The target is the bacterial protein ATPase P.

Target sequence: MLKFSIPFRENYDIEELVFDYNGTLATDGKMAEAVYRRLVALARELRVTVITADTYGTVKKELENTGIEVRIISRERGTLEKKEYVESLGRQKVIAFGNGANDALMLEAAAIGVVVMNPEGVSLEAMAKGDLMVASITDALDLIDRPGRLVAGLRR

Starting binder sequence: MTPREQLEALLRRAPEDEPSLRAALRAMIAFADRGQSATVIAGEVSVRLTPNGVGVWLADSPDGKERASRAASAAELLALFEELLDRRR

A model of the two together, with the target as the first chain:
Amino acid sequence: MLKFSIPFRENYDIEELVFDYNGTLATDGKMAEAVYRRLVALARELRVTVITADTYGTVKKELENTGIEVRIISRERGTLEKKEYVESLGRQKVIAFGNGANDALMLEAAAIGVVVMNPEGVSLEAMAKGDLMVASITDALDLIDRPGRLVAGLRR
Amino acid sequence: MTPREQLEALLRRAPEDEPSLRAALRAMIAFADRGQSATVIAGEVSVRLTPNGVGVWLADSPDGKERASRAASAAELLALFEELLDRRR
């Protein structure tokens, strides 16, 4: 459980981390080993979900036996299904991470939407619906270990 | 300086080996053109765009030891940005 307060905004009691896979956790379909190890470590402390279409089941196999949930969405309704999943968890308990236009609704629905940049760019729609950006997936994971960064980045 | 001009100045000083920070600054310029706000965190450096201007500070301030500044001039903004980037080394 991750607890913090943002002055003049809200108190947060985060229980759920929801990550998009491609473009967020993975580059060119592959998650770096360092990212994998940190994600597995987080899953010991918080509920971690990777949300993806995973047409060929490769993400599900990659995360087998890690304690990380893989939530499969359709290609046709994926944007809406990501939002619906976050809402089903109780949005006040969720930090969501994404980078694409298909993440925008999920980022808006979560208590905190984090836009994860990569060298190829970021969706302006995701930026508009998220609460803050981080320059890399490493910076995103660092937010959880150092929640003061969330407070500083979101306070007015 | 306008918020767009401030971000362009930051982009010119951002290290070439920080492509994600540079991409973030470019995206923020598009937001400045629309009058929108944004915050980006890159390692220990934070950059915030508001309608009133651009600020930079240390992102790593969970204990409240933030060295935030709202620069009044281009020279002050760039000096603070470079100071904060040097602390990442």
């Amino acid at each position: 459980m991750l607890k913090f307060s943002i002055p003049f905004r809200e108190n947060y009691d985060i229980e759920e981390l929801v990550f998009d896979y491609n473009g967020t956790l993975a580059t060119d379909g592959k998650m770096a080993e360092a990212v994998y190890r940190r994600l597995v470590a987080l899953a010991r402390e918080l509920r971690v979900t990777v949300i993806t279409a995973d047409t060929y089941g490769t993400v599900k196999k990659e995360l087998e036996n890690t304690g990380i949930e893989v939530r499969i969405i359709s290609r046709e309704r994926g944007t809406l299904e990501k939002k619906e999943y976050v809402e089903s968890l109780g949005r006040q308990k969720v930090i969501a991470f994404g980078n694409g236009a298909n993440d925008a609704l999920m980022l808006e629905a979560a208590a905190i939407g984090v836009v994860v940049m990569n060298p190829e760019g970021v969706s302006l729609e995701a930026m508009a619906k998220g609460d803050l950006m981080v320059a890399s997936i490493t910076d995103a994971l660092d937010l959880i270990d150092r929640p003061g960064r969330l407070v500083a980045g979101l306070r007015r | 300086m306008t918020p767009r001009e401030q971000l362009e100045a930051l982009l010119r000083r951002a290290p070439e080996d920080e492509p994600s920070l540079r991409a973030a600054l470019r995206a923020m310029i598009a937001f400045a053109d629309r009058g929108q706000s944004a915050t980006v965190i890159a390692g220990e450096v934070s950059v915030r765009l508001t309608p009133n201007g651009v600020g930079v500070w240390l992102a790593d301030s969970p204990d409240g030891k933030e060295r935030a500044s709202r620069a009044a001039s281009a020279a002050e903004l760039l000096a603070l940005f470079e100071e904060l980037l040097d602390r990442r080394r």

All structures and effects described here are predictions from a structural model, plausible but never checked by experiment.

## Mutant 1: Leu80Arg

Leu80, in the binder's fourth helix, has no lasting contact with the target. What does a charged arginine do there?

Result: The swap is expected to hurt, so the starting design remains the baseline. Arg80 makes no lasting contact either. The binder's Ser20 leaves target Ala135, and its Ala27 shifts from target Met127 to Met117. Losing leucine may disturb the binder's own packing.

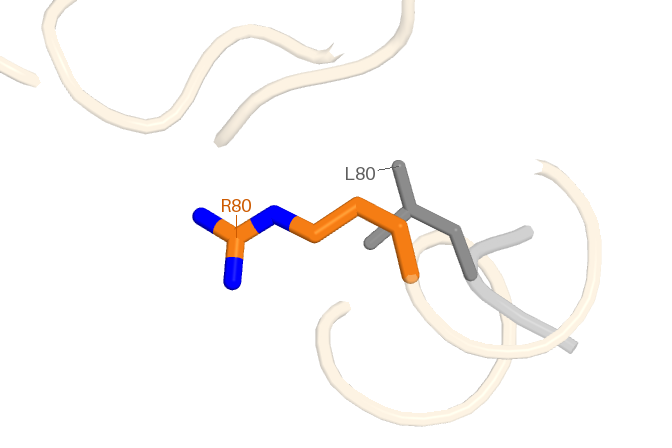
Leu80Arg has no target residue close enough to draw; close-ups show the old side chain in gray, the new in orange and target residues in blue. Here and below, any dashes link polar atoms that lie close in one sampled model; some don't hold up in repeat predictions, and the text doesn't count them.

## Mutant 2: Ala38Gly, Glu82Asp, Arg87Leu

The binder's Ala38, in the first strand, and Glu82 and Arg87, in the fourth helix, all lack steady target contacts. Can swapping them matter?

Result: This mutant is predicted to bind more tightly and becomes the baseline. The new residues also lack steady contacts, but the binder's Thr39 now meets target Leu132, and its Lys65 hydrogen-bonds to the backbone of target Ala152. Ser20 and Ala27 change as in the previous mutant, so their shifts cannot explain the gain. No single swap can be credited.

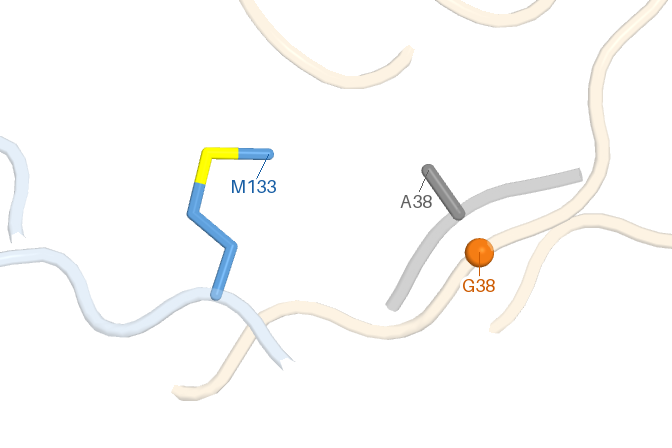
Ala38Gly, with target Met133.

## Mutant 3: Phe31Glu, Arg34Ala, Ile41Val

In the binder's second helix, Phe31 rests against target Met127 and Met133, and Arg34 against target Leu124. In the first strand, Ile41 touches target Leu132 and Arg149 and forms backbone hydrogen bonds with target Met133 and Ala135. What happens when all three change?

Result: Predicted binding is far weaker, and the model cannot place the binder reliably. A charge facing methionines and two shortened side chains probably strip away nonpolar contact, though the blame cannot be divided.

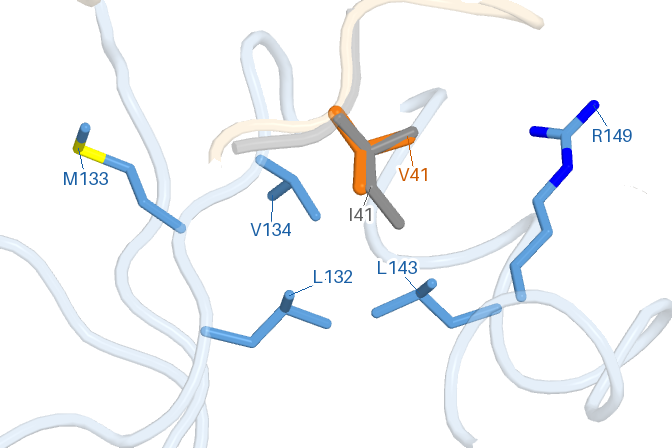
Ile41Val, with target Leu132, Met133, Val134, Leu143 and Arg149.

## Mutant 4: Ala24Val

Ala24, in the binder's second helix, only grazes target Met117 and Ala135. How does a larger nonpolar side chain fare?

Result: It is expected to hurt badly. Val24 does settle against Ala135, but the binder's Lys65 loses its hydrogen bond to target Ala152. Branched valine suits helices less than alanine does, and it may nudge the binder out of position.

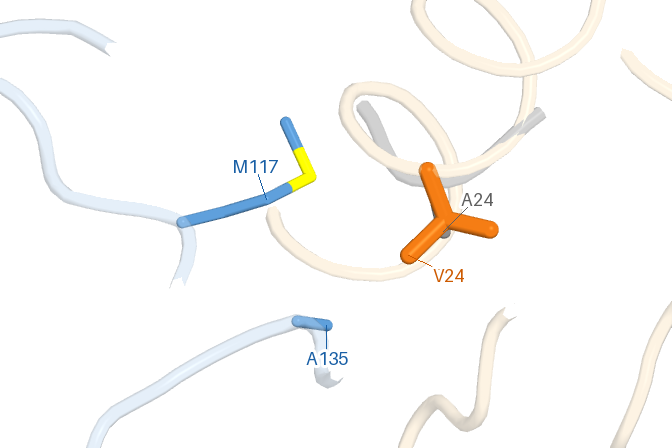
Ala24Val, with target Met117 and Ala135.

## Mutant 5: Ala27Phe

One turn along, the binder's Ala27 touches target Met117 and Met133. What does an aromatic ring do among these methionines?

Result: The model predicts weaker binding. Phe27 keeps Met117 but loses Met133, while the binder's Lys65 comes to rest against target Arg155. Methionines often welcome aromatic rings, but this space seems too shallow for one.

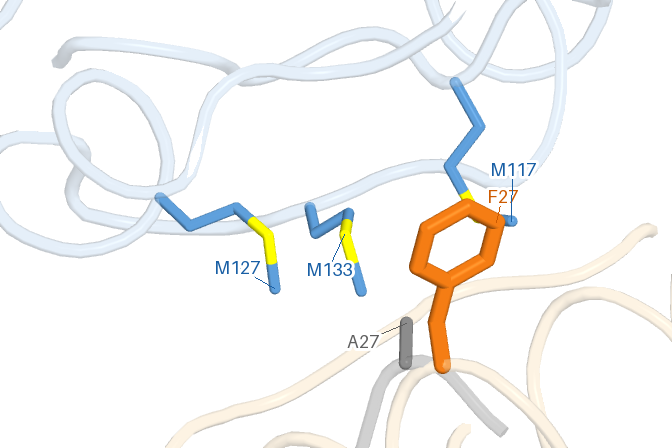
Ala27Phe, with target Met117, Met127 and Met133.

## Mutant 6: Ala59Tyr

Ala59, in a binder loop, lies against target Arg149. What follows if it becomes tyrosine?

Result: This swap is expected to hurt. Tyr59 touches both Arg149 and target Ala152, but the binder's Lys65 no longer hydrogen-bonds to Ala152. The ring may crowd out a polar contact worth more than the packing it adds.

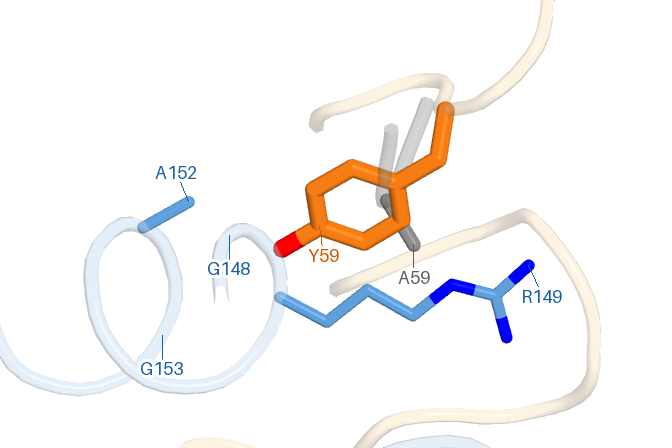
Ala59Tyr, with target Gly148, Arg149, Ala152 and Gly153.

## Mutant 7: Ile41Leu

The binder's Ile41 pairs with the backbone of target Met133 and Ala135 while its side chain meets target Leu132 and Arg149. Is its isomer leucine interchangeable with it?

Result: The mutant is predicted to bind much more weakly. Leu41 keeps the backbone bonds and the Arg149 contact but loses Leu132. Shape seems decisive: isoleucine branches next to the backbone, which suits a strand, and apparently also has the right reach.

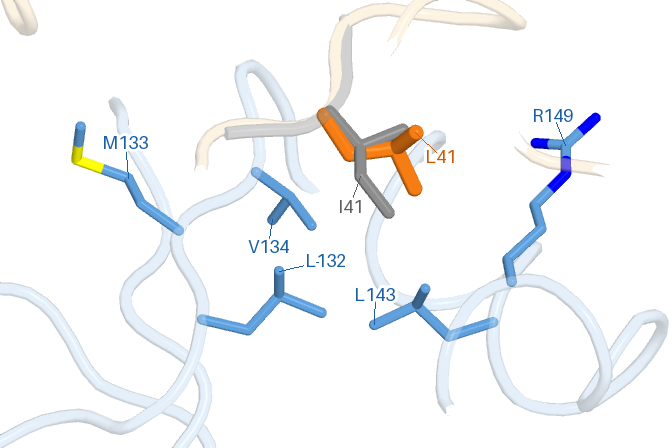
Ile41Leu, with target Leu132, Met133, Val134, Leu143 and Arg149.

## Mutant 8: Gly43His

Gly43, in the loop after the binder's first strand, hydrogen-bonds through its backbone to target Asp139 and Arg149. What does adding a histidine side chain do?

Result: Binding is predicted to weaken. His43 retains those bonds, but the binder's Ile41 slips off Arg149. Glycine can adopt backbone angles that strain other residues, and this loop may depend on that freedom.

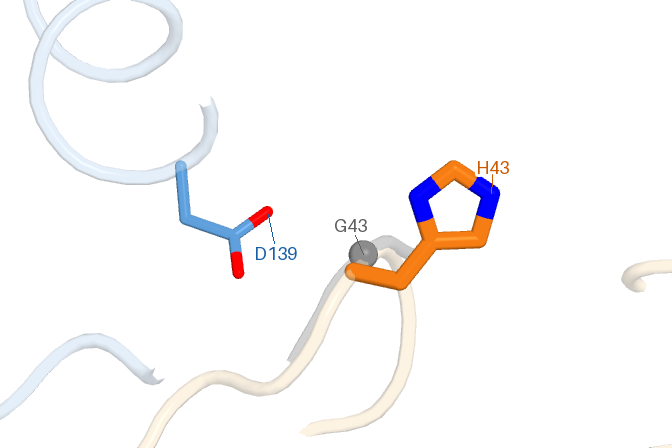
Gly43His, with target Asp139.

## Mutant 9: Glu44Ser

Next door, the binder's Glu44 only brushes target Arg149. How does a small, neutral serine compare?

Result: It is expected to hurt greatly. Ser44 still brushes Arg149, but the binder's Thr39, Ile41 and Lys65 lose their contacts with target Leu132, Arg149 and Ala152, respectively. Glutamate's charge may help position the binder beside this arginine-rich surface even without a steady salt bridge.

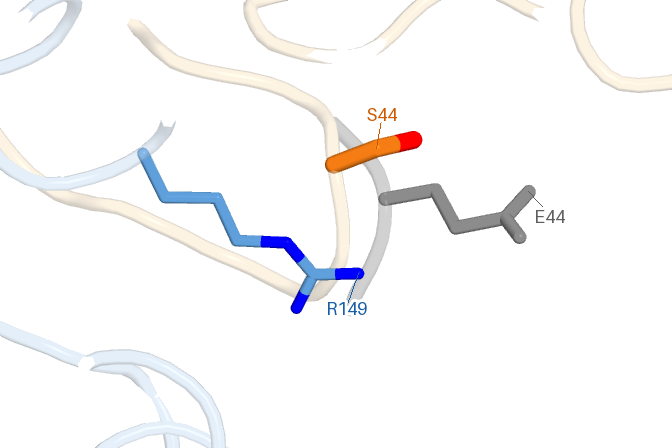
Glu44Ser, with target Arg149.

## Mutant 10: Gly43Arg

The backbone of the binder's Gly43 bonds to an acidic target residue, Asp139, and a basic one, Arg149. How does arginine fare between them?

Result: Much weaker binding is predicted. Arg43 keeps the backbone bonds but forms no salt bridge with Asp139, and the binder's Lys65 lets go of target Ala152. As with histidine, a side chain may strain the loop, and repulsion from Arg149 could add to the cost.

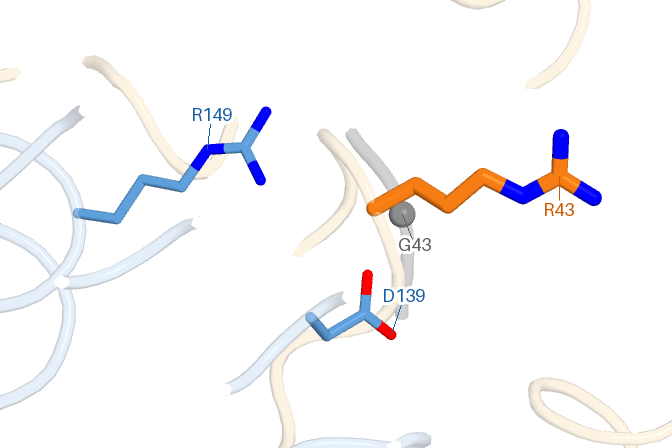
Gly43Arg, with target Asp139 and Arg149.

## Mutant 11: Phe31Trp, Arg48His, Ala59Gly

The binder's Phe31 touches target Met127 and Met133, its second-strand Arg48 hydrogen-bonds to the backbone of target Arg155, and its Ala59 touches target Arg149. What comes of enlarging the first and shrinking the others?

Result: Together the swaps are expected to hurt severely. Trp31 keeps both methionines and adds a hydrogen bond to the Met127 backbone, but His48 has no lasting contact and Gly59 only skims Arg149 and target Ala152. The binder's Asp60 gains target Gly148 but loses its salt bridges to target Arg146 and Arg149, and its Thr39 leaves target Leu132. The polar losses probably dominate, though no swap is isolated.

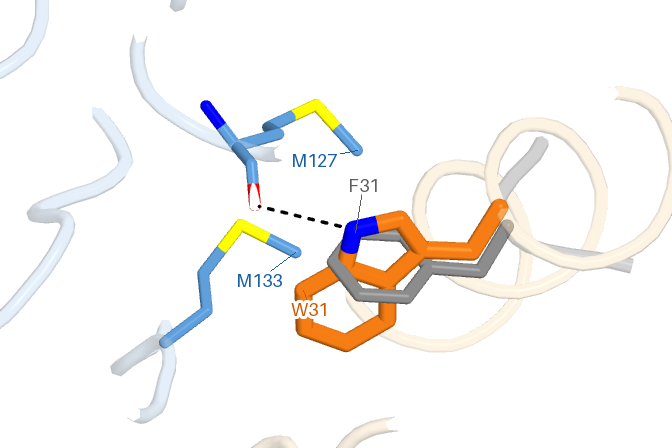
Phe31Trp, with target Met127 and Met133.

## Mutant 12: Lys65Pro

Lys65, in the binder's third helix, hydrogen-bonds to the backbone of target Ala152 and Arg155. What happens with proline, which cannot donate a hydrogen bond?

Result: Tighter binding is predicted, and this mutant becomes the baseline. Pro65 nestles against the same two residues. The binder's Arg48 gains hydrogen bonds to the backbone of target Ala152 and Gly153, and the backbone of its Pro62 bonds to Arg155. Proline may stiffen this segment while letting Arg48 take over from lysine.

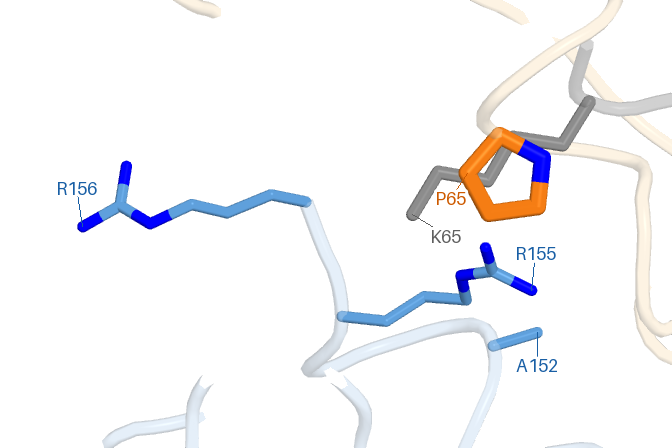
Lys65Pro, with target Ala152, Arg155 and Arg156.

## Mutant 13: Arg48Leu

The binder's Arg48 now hydrogen-bonds to the backbone of target Ala152, Gly153 and Arg155. What does nonpolar leucine do in its place?

Result: The swap is expected to hurt. Leu48 makes no steady contact. The binder's Thr39 picks up a hydrogen bond to Gly153, while its Phe31 loses target Met133. Reaching these backbone oxygens seems to take a long hydrogen-bond donor, which would also explain why histidine lost contact earlier.

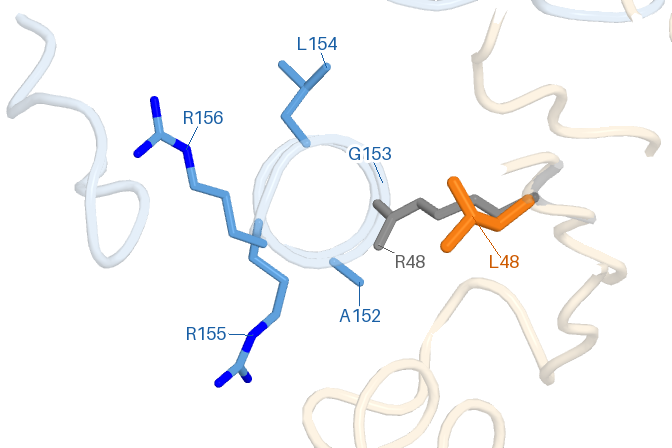
Arg48Leu, with target Ala152, Gly153, Leu154, Arg155 and Arg156.

## Mutant 14: Thr39Pro

Thr39, in the binder's first strand, touches target Leu132 and Gly153 and pairs with the backbone of target Met133. What does proline do here?

Result: This mutant is predicted to bind far more weakly. Pro39 keeps those contacts and adds target Leu154. The binder's Phe31 gains Leu132, and its Gln36 bonds to the backbone of target Met127 and Ala128. However, the binder's Val40 loses target Val134, and its Ile41 loses Leu132 and target Arg149. Proline probably distorts the strand, pulling its neighbours out of place.

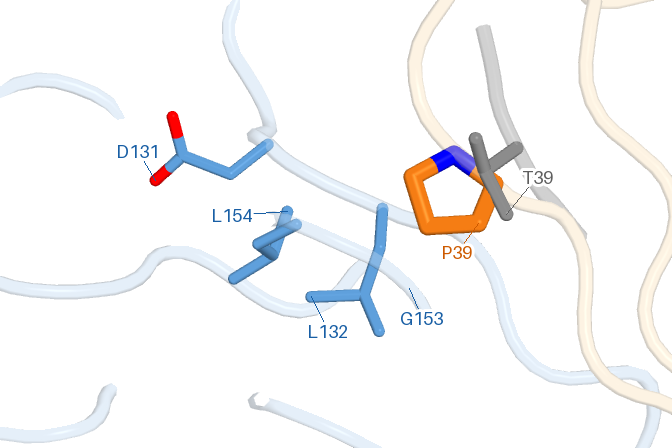
Thr39Pro, with target Asp131, Leu132, Gly153 and Leu154.

## Mutant 15: Val40Ile

Val40, in the same binder strand, rests on target Met133 and Val134. Does one more carbon make a difference?

Result: Predicted binding is essentially unchanged, and the baseline keeps valine. Ile40 holds the same contacts and also reaches target Met117. Both side chains are branched, nonpolar and suited to strands, so either seems to serve.

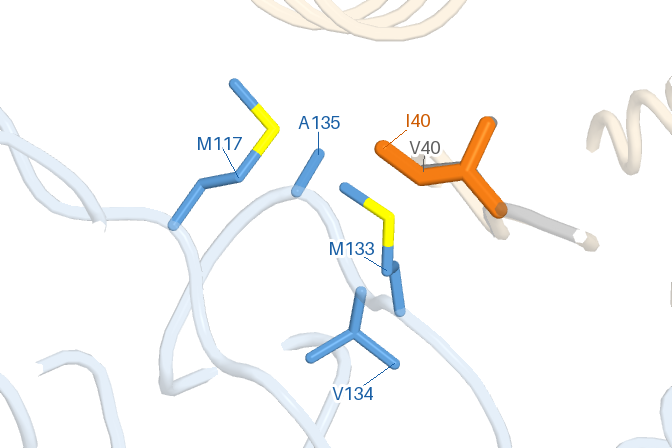
Val40Ile, with target Met117, Met133, Val134 and Ala135.

## Mutant 16: Gln36Glu

Gln36, in the loop before the binder's first strand, makes only glancing contact with target Ala128. What does a negative charge do there?

Result: The swap is expected to help and joins the baseline. Glu36 still only grazes Ala128, but the binder's Phe31 now rests against that residue. A small repositioning may be responsible, though the contacts do not show why the charge matters.

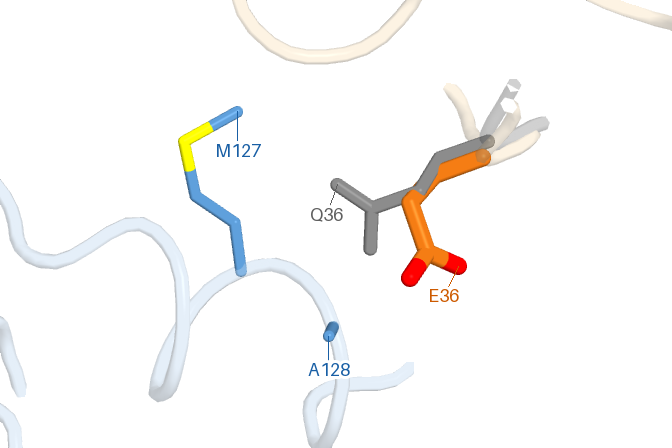
Gln36Glu, with target Met127 and Ala128.

## What the target wants

The best design carries Ala38Gly, Glu82Asp, Arg87Leu, Lys65Pro and Gln36Glu. It is predicted to bind far more tightly than the starting design, and its interface is modelled with confidence.

Final binder sequence: MTPREQLEALLRRAPEDEPSLRAALRAMIAFADRGESGTVIAGEVSVRLTPNGVGVWLADSPDGPERASRAASAAELLALFDELLDLRR

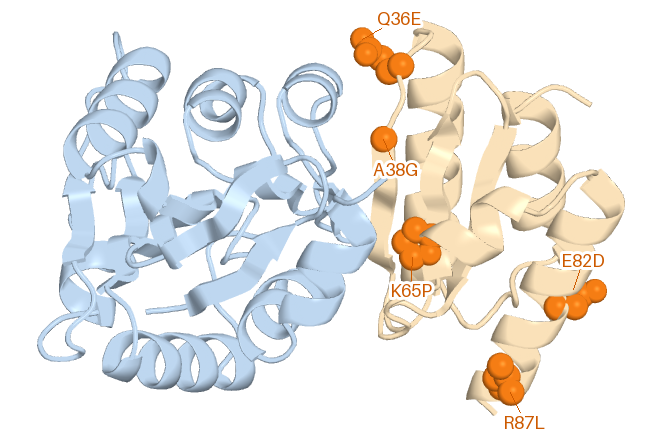
The final complex, with the target in pale blue, the binder in pale orange and side chains that differ from the start as orange spheres.

The predictions favor a binder strand, residues 39 to 41, that pairs with the backbone of target Met133 and Ala135. Its side chains should be branched next to the backbone: threonine at 39 against target Leu132, valine or isoleucine at 40 over target Met133 and Val134, and isoleucine at 41 between target Leu132 and Arg149.

Alongside, the binder's second helix covers a nonpolar patch. Alanines are favored at 24 and 27, near target Met117. The binder's Met28, Phe31 and Arg34 meet target Met133, Met127 with Ala128, and Leu124, respectively, though none is tested alone. Glutamate is preferred to glutamine at nearby position 36.

Facing the target's arginine-rich end, the model favors a binder with glycine at 43 bonding to target Asp139 and Arg149, an acidic residue at 44, and alanine at 59 beside an Asp60 that bridges to target Arg146 and Arg149. It also favors arginine at 48 to reach the backbone of target Gly153 and Arg155, and proline at 65 against target Ala152 and Arg155.

The predictions argue against extra bulk at binder positions 24, 27, 43 and 59, proline at 39, leucine at 41, arginine at 80, and removing the charged side chains at 44 or 48. A new contact is a poor guide by itself, since several swaps that add one loosen the interface elsewhere.